# Minibinder variants against an HTH hxlR-type domain-containing protein

The target was an HTH hxlR-type domain-containing protein from Alphaproteobacteria.

Target sequence: MTSPRPDEKLLHCPALVATRVIAGKWKTRVLWLLRERPHHFGELKGRLPGVSAKVLAEQLQQLERDGLIQGQAELRGGVSFVLYDYTRYGRTLIPALDALGTWGLEHAAWETGR

Starting minibinder sequence: SPEDKEERIRRMLEAAKEIARKGPTAEAKVEALAELKRYYLERHTPEPVVLGVIYQALEEVIEDPELIDRVFSQVSLQ

Structure prediction before any mutation:
Amino acid sequence: MTSPRPDEKLLHCPALVATRVIAGKWKTRVLWLLRERPHHFGELKGRLPGVSAKVLAEQLQQLERDGLIQGQAELRGGVSFVLYDYTRYGRTLIPALDALGTWGLEHAAWETGR
Amino acid sequence: SPEDKEERIRRMLEAAKEIARKGPTAEAKVEALAELKRYYLERHTPEPVVLGVIYQALEEVIEDPELIDRVFSQVSLQ
């Protein structure tokens, strides 16, 4: 069963289209970690305190379904590991994430000075 | 029903933990866990649920994080 497509109202608000794709506690954090380097599942779980394995697997599947990331096999010492990384298309999101991160840091500083 | 789903998850977790404990090599663990994964996927358990249970089982039984990630990655590929 597929998720509902964005309705016509969402297409009139491009910011909402974007935030809907990355919305949620875990998706944004996964995408943020992956801008540093590829990660395997256990690394992501260890760097996301409080996420269950089931929830993380769901978030990764959704990000893959949206074409933002993919799991790729990579050899390390003759053994195949699955590493998650941005797709080519998914990398086009990184400048937007950078901008959000910059704004977030400035906003946190503003809140501290209140 | 909610009770049937909970029992299915419990059975899967216990089977996965037994495989993780008793598989004599990483390769044997992968082979048996991949078969367990296929069994539940064929019975329409969503893949994230199956993978989450398998990871939980590995985490509960195996202390070596590298071995956990090796086995889990290879099961995920299958």

All structures and binding changes described here came from a computational model that predicted and assessed the interfaces, and none was measured.

## S76->M

The binder mutation S76->M was predicted to strengthen binding greatly over the starting design. The serine, in helix 4, had only grazed target V82, whereas methionine packed against both V82 and Y84. The longer, nonpolar side chain probably covered a hydrophobic patch that serine could hardly reach. Although binder D69 lost its hydrogen bond to target H40, this variant became the working design.

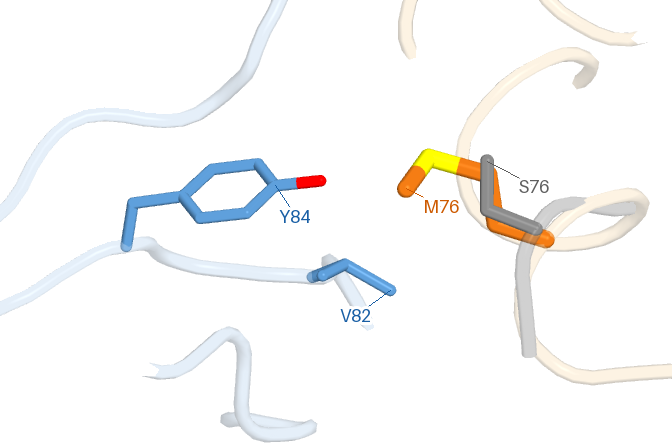
S76->M beside target V82 and Y84, with the old side chain in gray, the new one in orange and target residues in blue. Each close-up shows one of several predicted models, with close polar atoms joined by dashes; the discussion ignores those that don't recur across predictions.

## F72->D

With F72->D, the binder ranked far below the working design. F72, in helix 4, had rested against target F41, and the aspartate variant could not be placed reliably on the target. Exchanging an aromatic ring for a small, charged group probably removed an important hydrophobic contact.

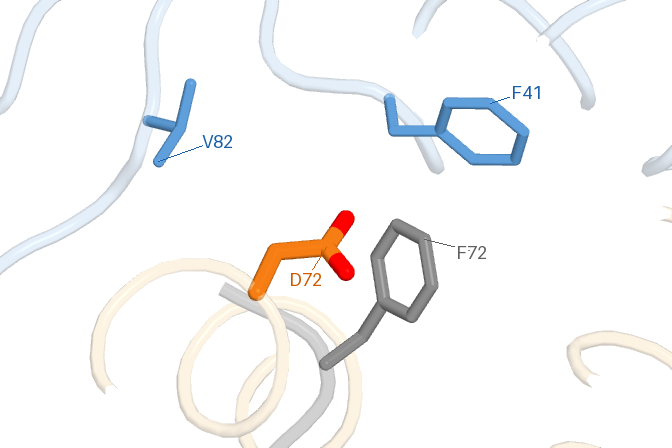
F72->D, with the variant laid onto the earlier design's pose, near target F41 and V82.

## Q56->L

In helix 3, Q56->L was predicted to weaken binding sharply. The glutamine had made only marginal contact with target A53, yet leucine left the complex without a dependable predicted arrangement. So slight a contact did not explain so large a loss.

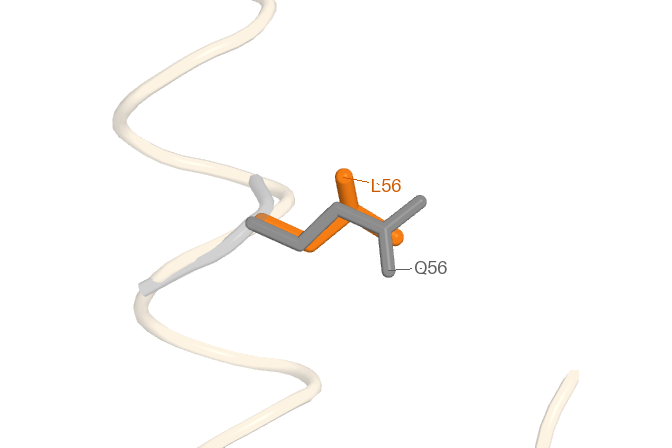
Q56->L, with no target residue close enough to be drawn.

## P48->D

The P48->D variant ranked much lower than the working design. The proline, in helix 3, had packed against A57, E58 and Q61 on a target helix, and no trustworthy binding mode emerged with aspartate. Loss of the compact ring may have spoiled this fit, perhaps aggravated by a negative charge next to target E58.

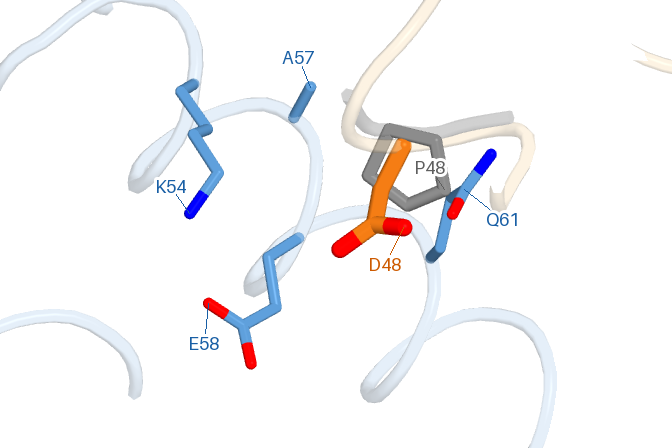
P48->D with target K54, A57, E58 and Q61.

## E59->W

Predicted binding weakened greatly with E59->W. This helix 3 glutamate had formed a salt bridge with target K45, while the tryptophan variant's position on the target was uncertain. The missing charge pair was a likely cause, although the bulk of the indole ring could also have contributed.

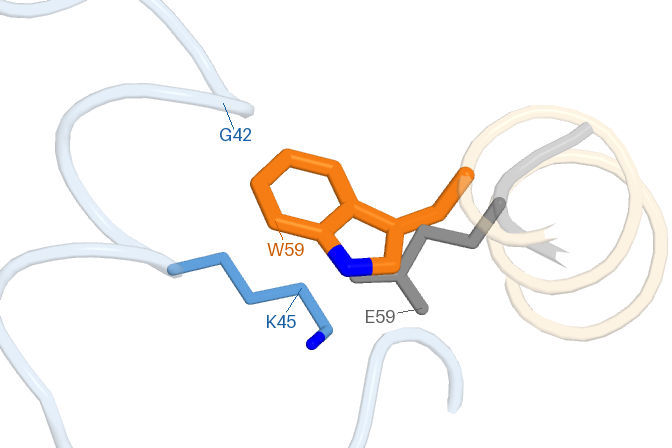
E59->W with target G42 and K45.

## L77->F

The mutation L77->F placed the binder far lower in the ranking. Near the end of helix 4, leucine had sat against target A73, S80 and V82. With phenylalanine the model found no convincing complex, suggesting that a rigid ring suited this site less well than a branched aliphatic chain.

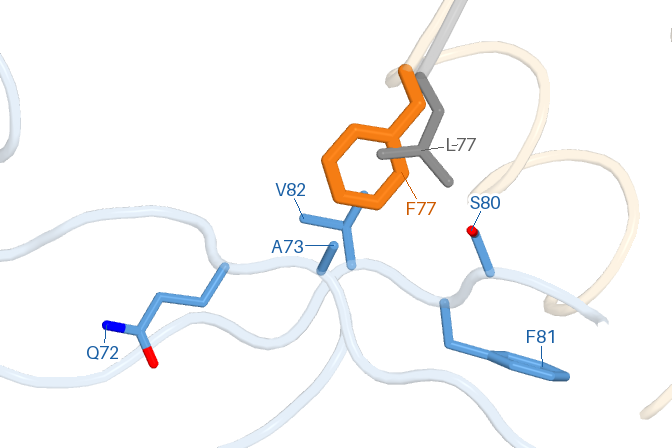
L77->F among target Q72, A73, S80, F81 and V82.

## Q56->D

Q56->D was predicted to strengthen binding substantially. Aspartate, like glutamine, only brushed target A53, and the contact changes lay elsewhere. Binder D69 gained a hydrogen bond to the backbone of target G42, binder R70 and S73 gained packing against target F81 and V82, respectively, and binder M76 lost its contact with target Y84.

Local contacts did not account for the gain. A negative charge may have complemented target K45 and K54 from a distance, which neither glutamine nor leucine could offer. The mutation joined S76->M in the working design.

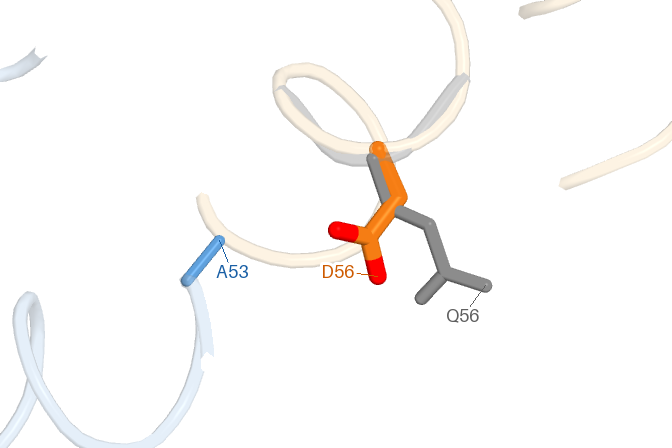
Q56->D beside target A53.

## Q74->E

The Q74->E variant ranked lower than the updated working design. Both side chains at this helix 4 position lay at the fringe of target V79 and S80, but in the variant binder D69 lost its hydrogen bond to the target G42 backbone and its packing against F81. The cost therefore appeared indirect, and added negative charge was not favored everywhere.

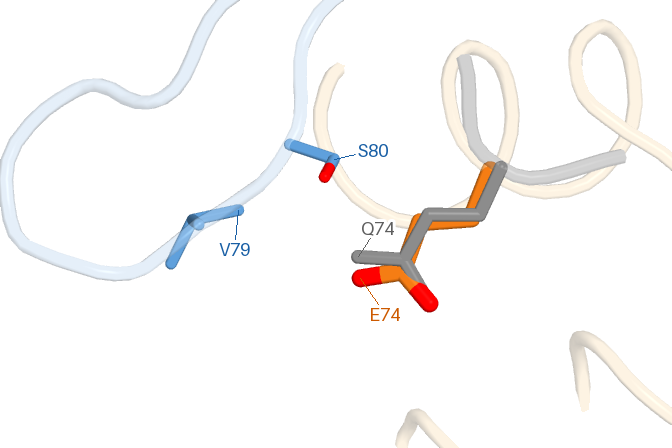
Q74->E with target V79 and S80.

## P48->I

A large weakening of binding was predicted for P48->I. Proline had contacted target A57, E58 and Q61, whereas isoleucine yielded no reliable docking. Since a nonpolar replacement fared poorly, as aspartate had, the position probably depended on proline's shape or its restraint of the backbone.

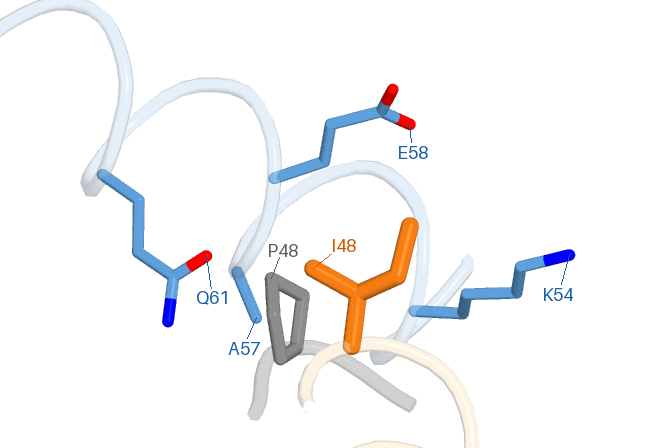
P48->I with target K54, A57, E58 and Q61.

## F72->V

F72->V ranked far below the working design. Valine did not preserve the packing against target F41 and found no stable partner. Binder Y55 and D69 lost their contacts with target G42, and D69 also parted from target F81, although binder M76 regained target Y84. Together with the aspartate result, this suggested that position 72 needed the reach of the phenyl ring as well as its hydrophobicity.

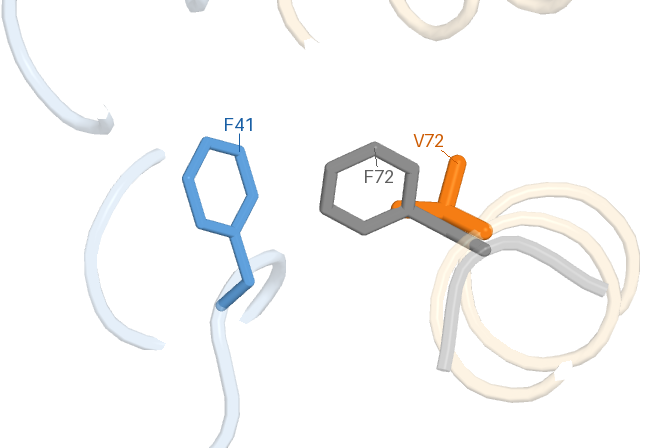
F72->V beside target F41.

## L77->Y

The model predicted that L77->Y would weaken binding greatly. Tyrosine kept leucine's contact with target V82, gave up A73 and formed a hydrogen bond to target E64. Elsewhere, binder E47 gained a hydrogen bond to target Q61, binder L51 met target A57, and binder M76 moved from target V82 to F41. Binder P48 and Y55 lost their packing against target Q61 and G42, respectively. Accommodating the ring apparently shifted the interface at a cost that the new hydrogen bonds did not repay.

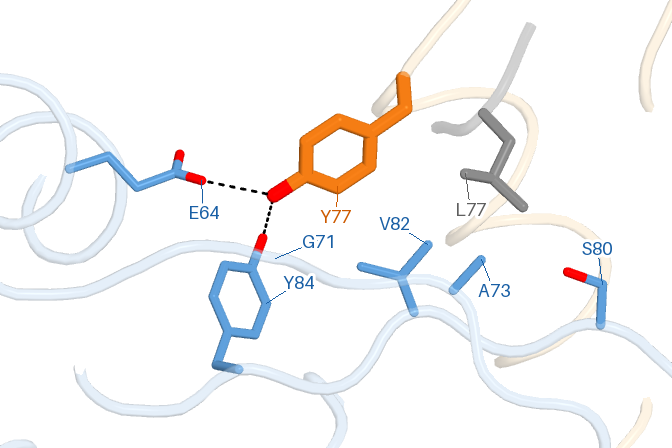
L77->Y among target E64, G71, A73, S80, V82 and Y84.

## E63->D

E63->D left the ranking essentially unchanged. Neither residue at this binder loop position made lasting contact with the target, so shortening the side chain while keeping its charge presumably mattered little. The working design retained E63.

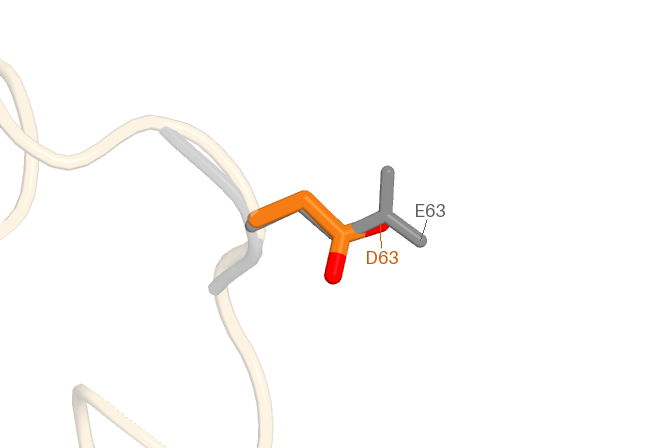
E63->D, with no target residue near enough to be shown.

## L77->F in the D56 background

Introduced into the working design that now carried D56, L77->F ranked much lower. This time phenylalanine packed against target A73 and V82, as leucine did, but binder D69 lost its hydrogen bond to the target G42 backbone and its contact with F81. As with tyrosine, an aromatic ring here seemed to disturb the fit at other positions.

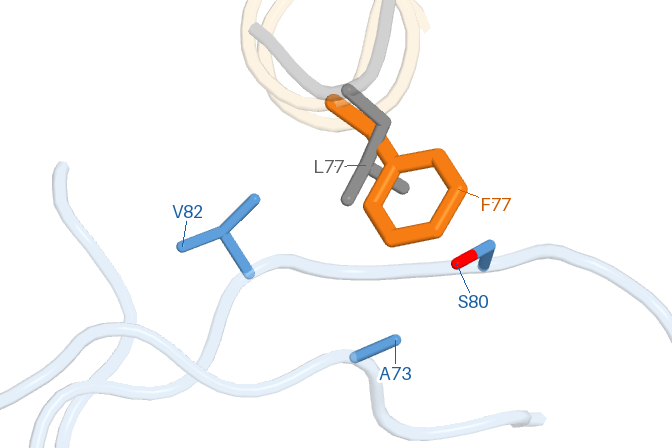
L77->F with target A73, S80 and V82.

## P48->K

For P48->K, predicted binding was far weaker. Proline's packing against target A57, E58 and Q61 gave way to an ill-defined complex, even though lysine could in principle have paired with E58. Acidic, nonpolar and basic replacements had all ranked far lower, supporting a requirement for proline's geometry.

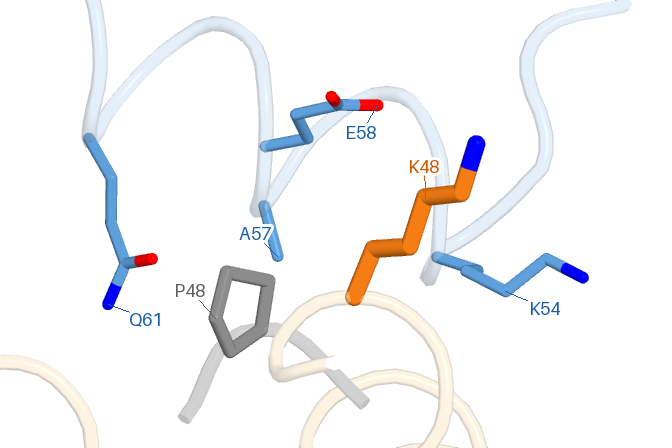
P48->K with target K54, A57, E58 and Q61.

## Y55->K

The Y55->K variant fell far below the working design. From helix 3, tyrosine had spanned target F41, G42, K45 and A53, and the model could not settle on a placement with lysine. A slender, flexible chain probably could not replace the ring's broad surface, and its charge may have been repelled by target K45.

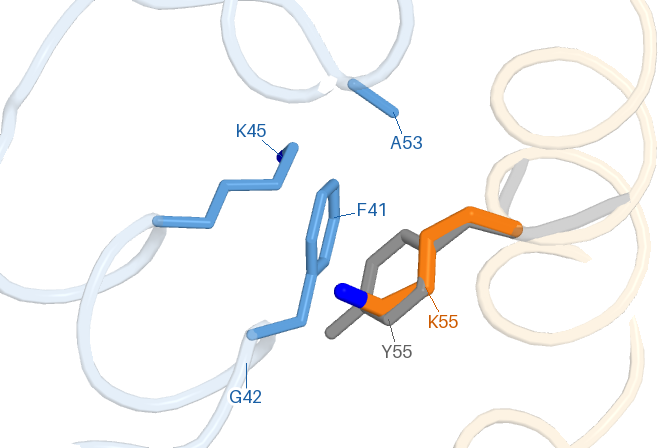
Y55->K, with the variant laid onto the earlier design's pose, near target F41, G42, K45 and A53.

## D69->E

D69->E, in helix 4, was predicted to strengthen binding. Aspartate had packed against target H40 and F81, with hydrogen bonds to H40 and the G42 backbone. Glutamate gave up the H40 hydrogen bond but kept the other contacts, and added both packing against target F41 and a hydrogen bond to its backbone. The extra methylene probably let the carboxylate reach two consecutive backbone NH groups. The mutation was carried into the working design.

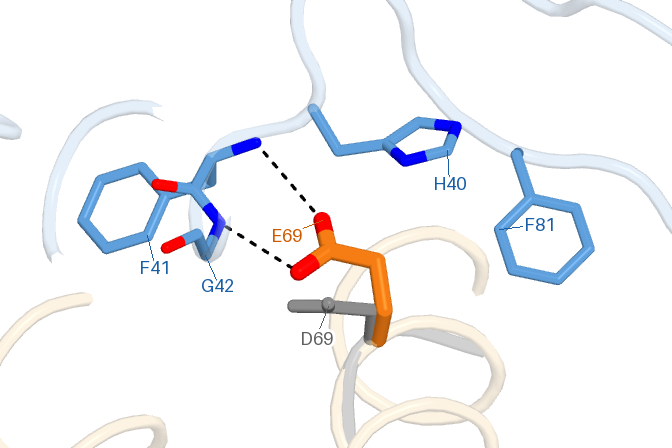
D69->E with target H40, F41, G42 and F81.

## E69->Q

With E69->Q, the binder ranked lower. Glutamine still packed against target H40 and F81 and bonded to the G42 backbone, and it formed a hydrogen bond to H40. However, both interactions with target F41 disappeared, and binder Y55 lost its packing against target G42. Because the two side chains are similar in length, the result pointed to the value of a charged group with two acceptor oxygens. E69 was retained.

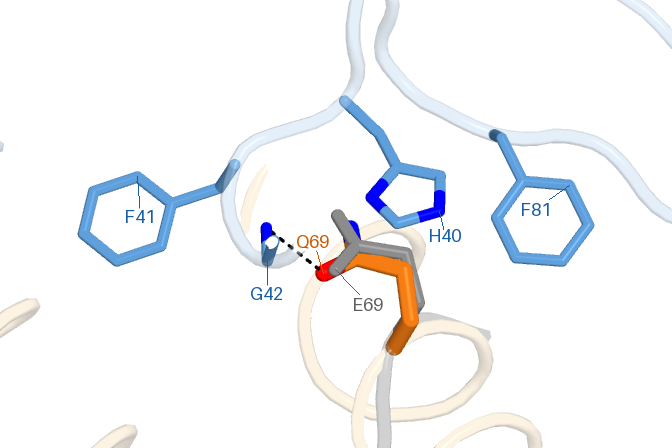
E69->Q with target H40, F41, G42 and F81.

## S76->M, Q56->D and D69->E combined

The best design overall carried S76->M, Q56->D and D69->E. It ranked far higher than the starting design, and its interface was predicted with confidence.

Final sequence: SPEDKEERIRRMLEAAKEIARKGPTAEAKVEALAELKRYYLERHTPEPVVLGVIYDALEEVIEDPELIERVFSQVMLQ

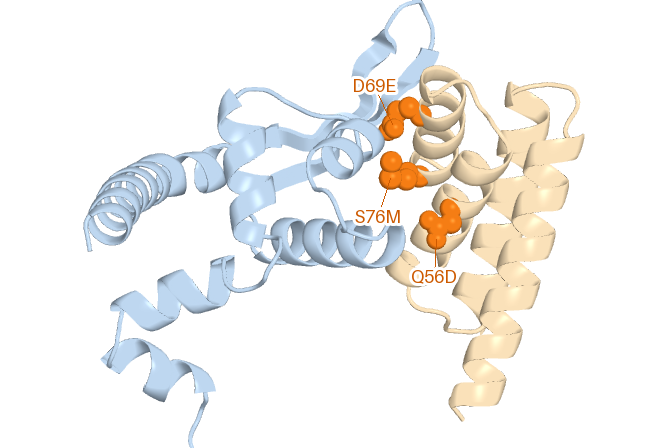
The whole final complex, with the target in pale blue, the binder in pale orange and the side chains that differ from the start as orange spheres.

The predictions favored a binder that met this target with helices 3 and 4. On helix 3, they favored proline at 48 against target A57, E58 and Q61, a broad aromatic side chain at 55 across target F41, G42, K45 and A53, and glutamate at 59 to pair with target K45. Aspartate was preferred at 56 despite little direct contact.

On helix 4, they favored glutamate at 69 to reach the backbone of target F41 and G42, phenylalanine at 72 against target F41, and the aliphatic side chains of M76 and L77 around target V82. Binder V49, R70 and S73 also contributed contacts but were not varied.

The changes to avoid, by these predictions, were replacing binder P48, removing the rings at 55 or 72, trading the salt bridge at 59 for bulk, neutralizing 69, and placing leucine at 56, glutamate at 74 or an aromatic ring at 77.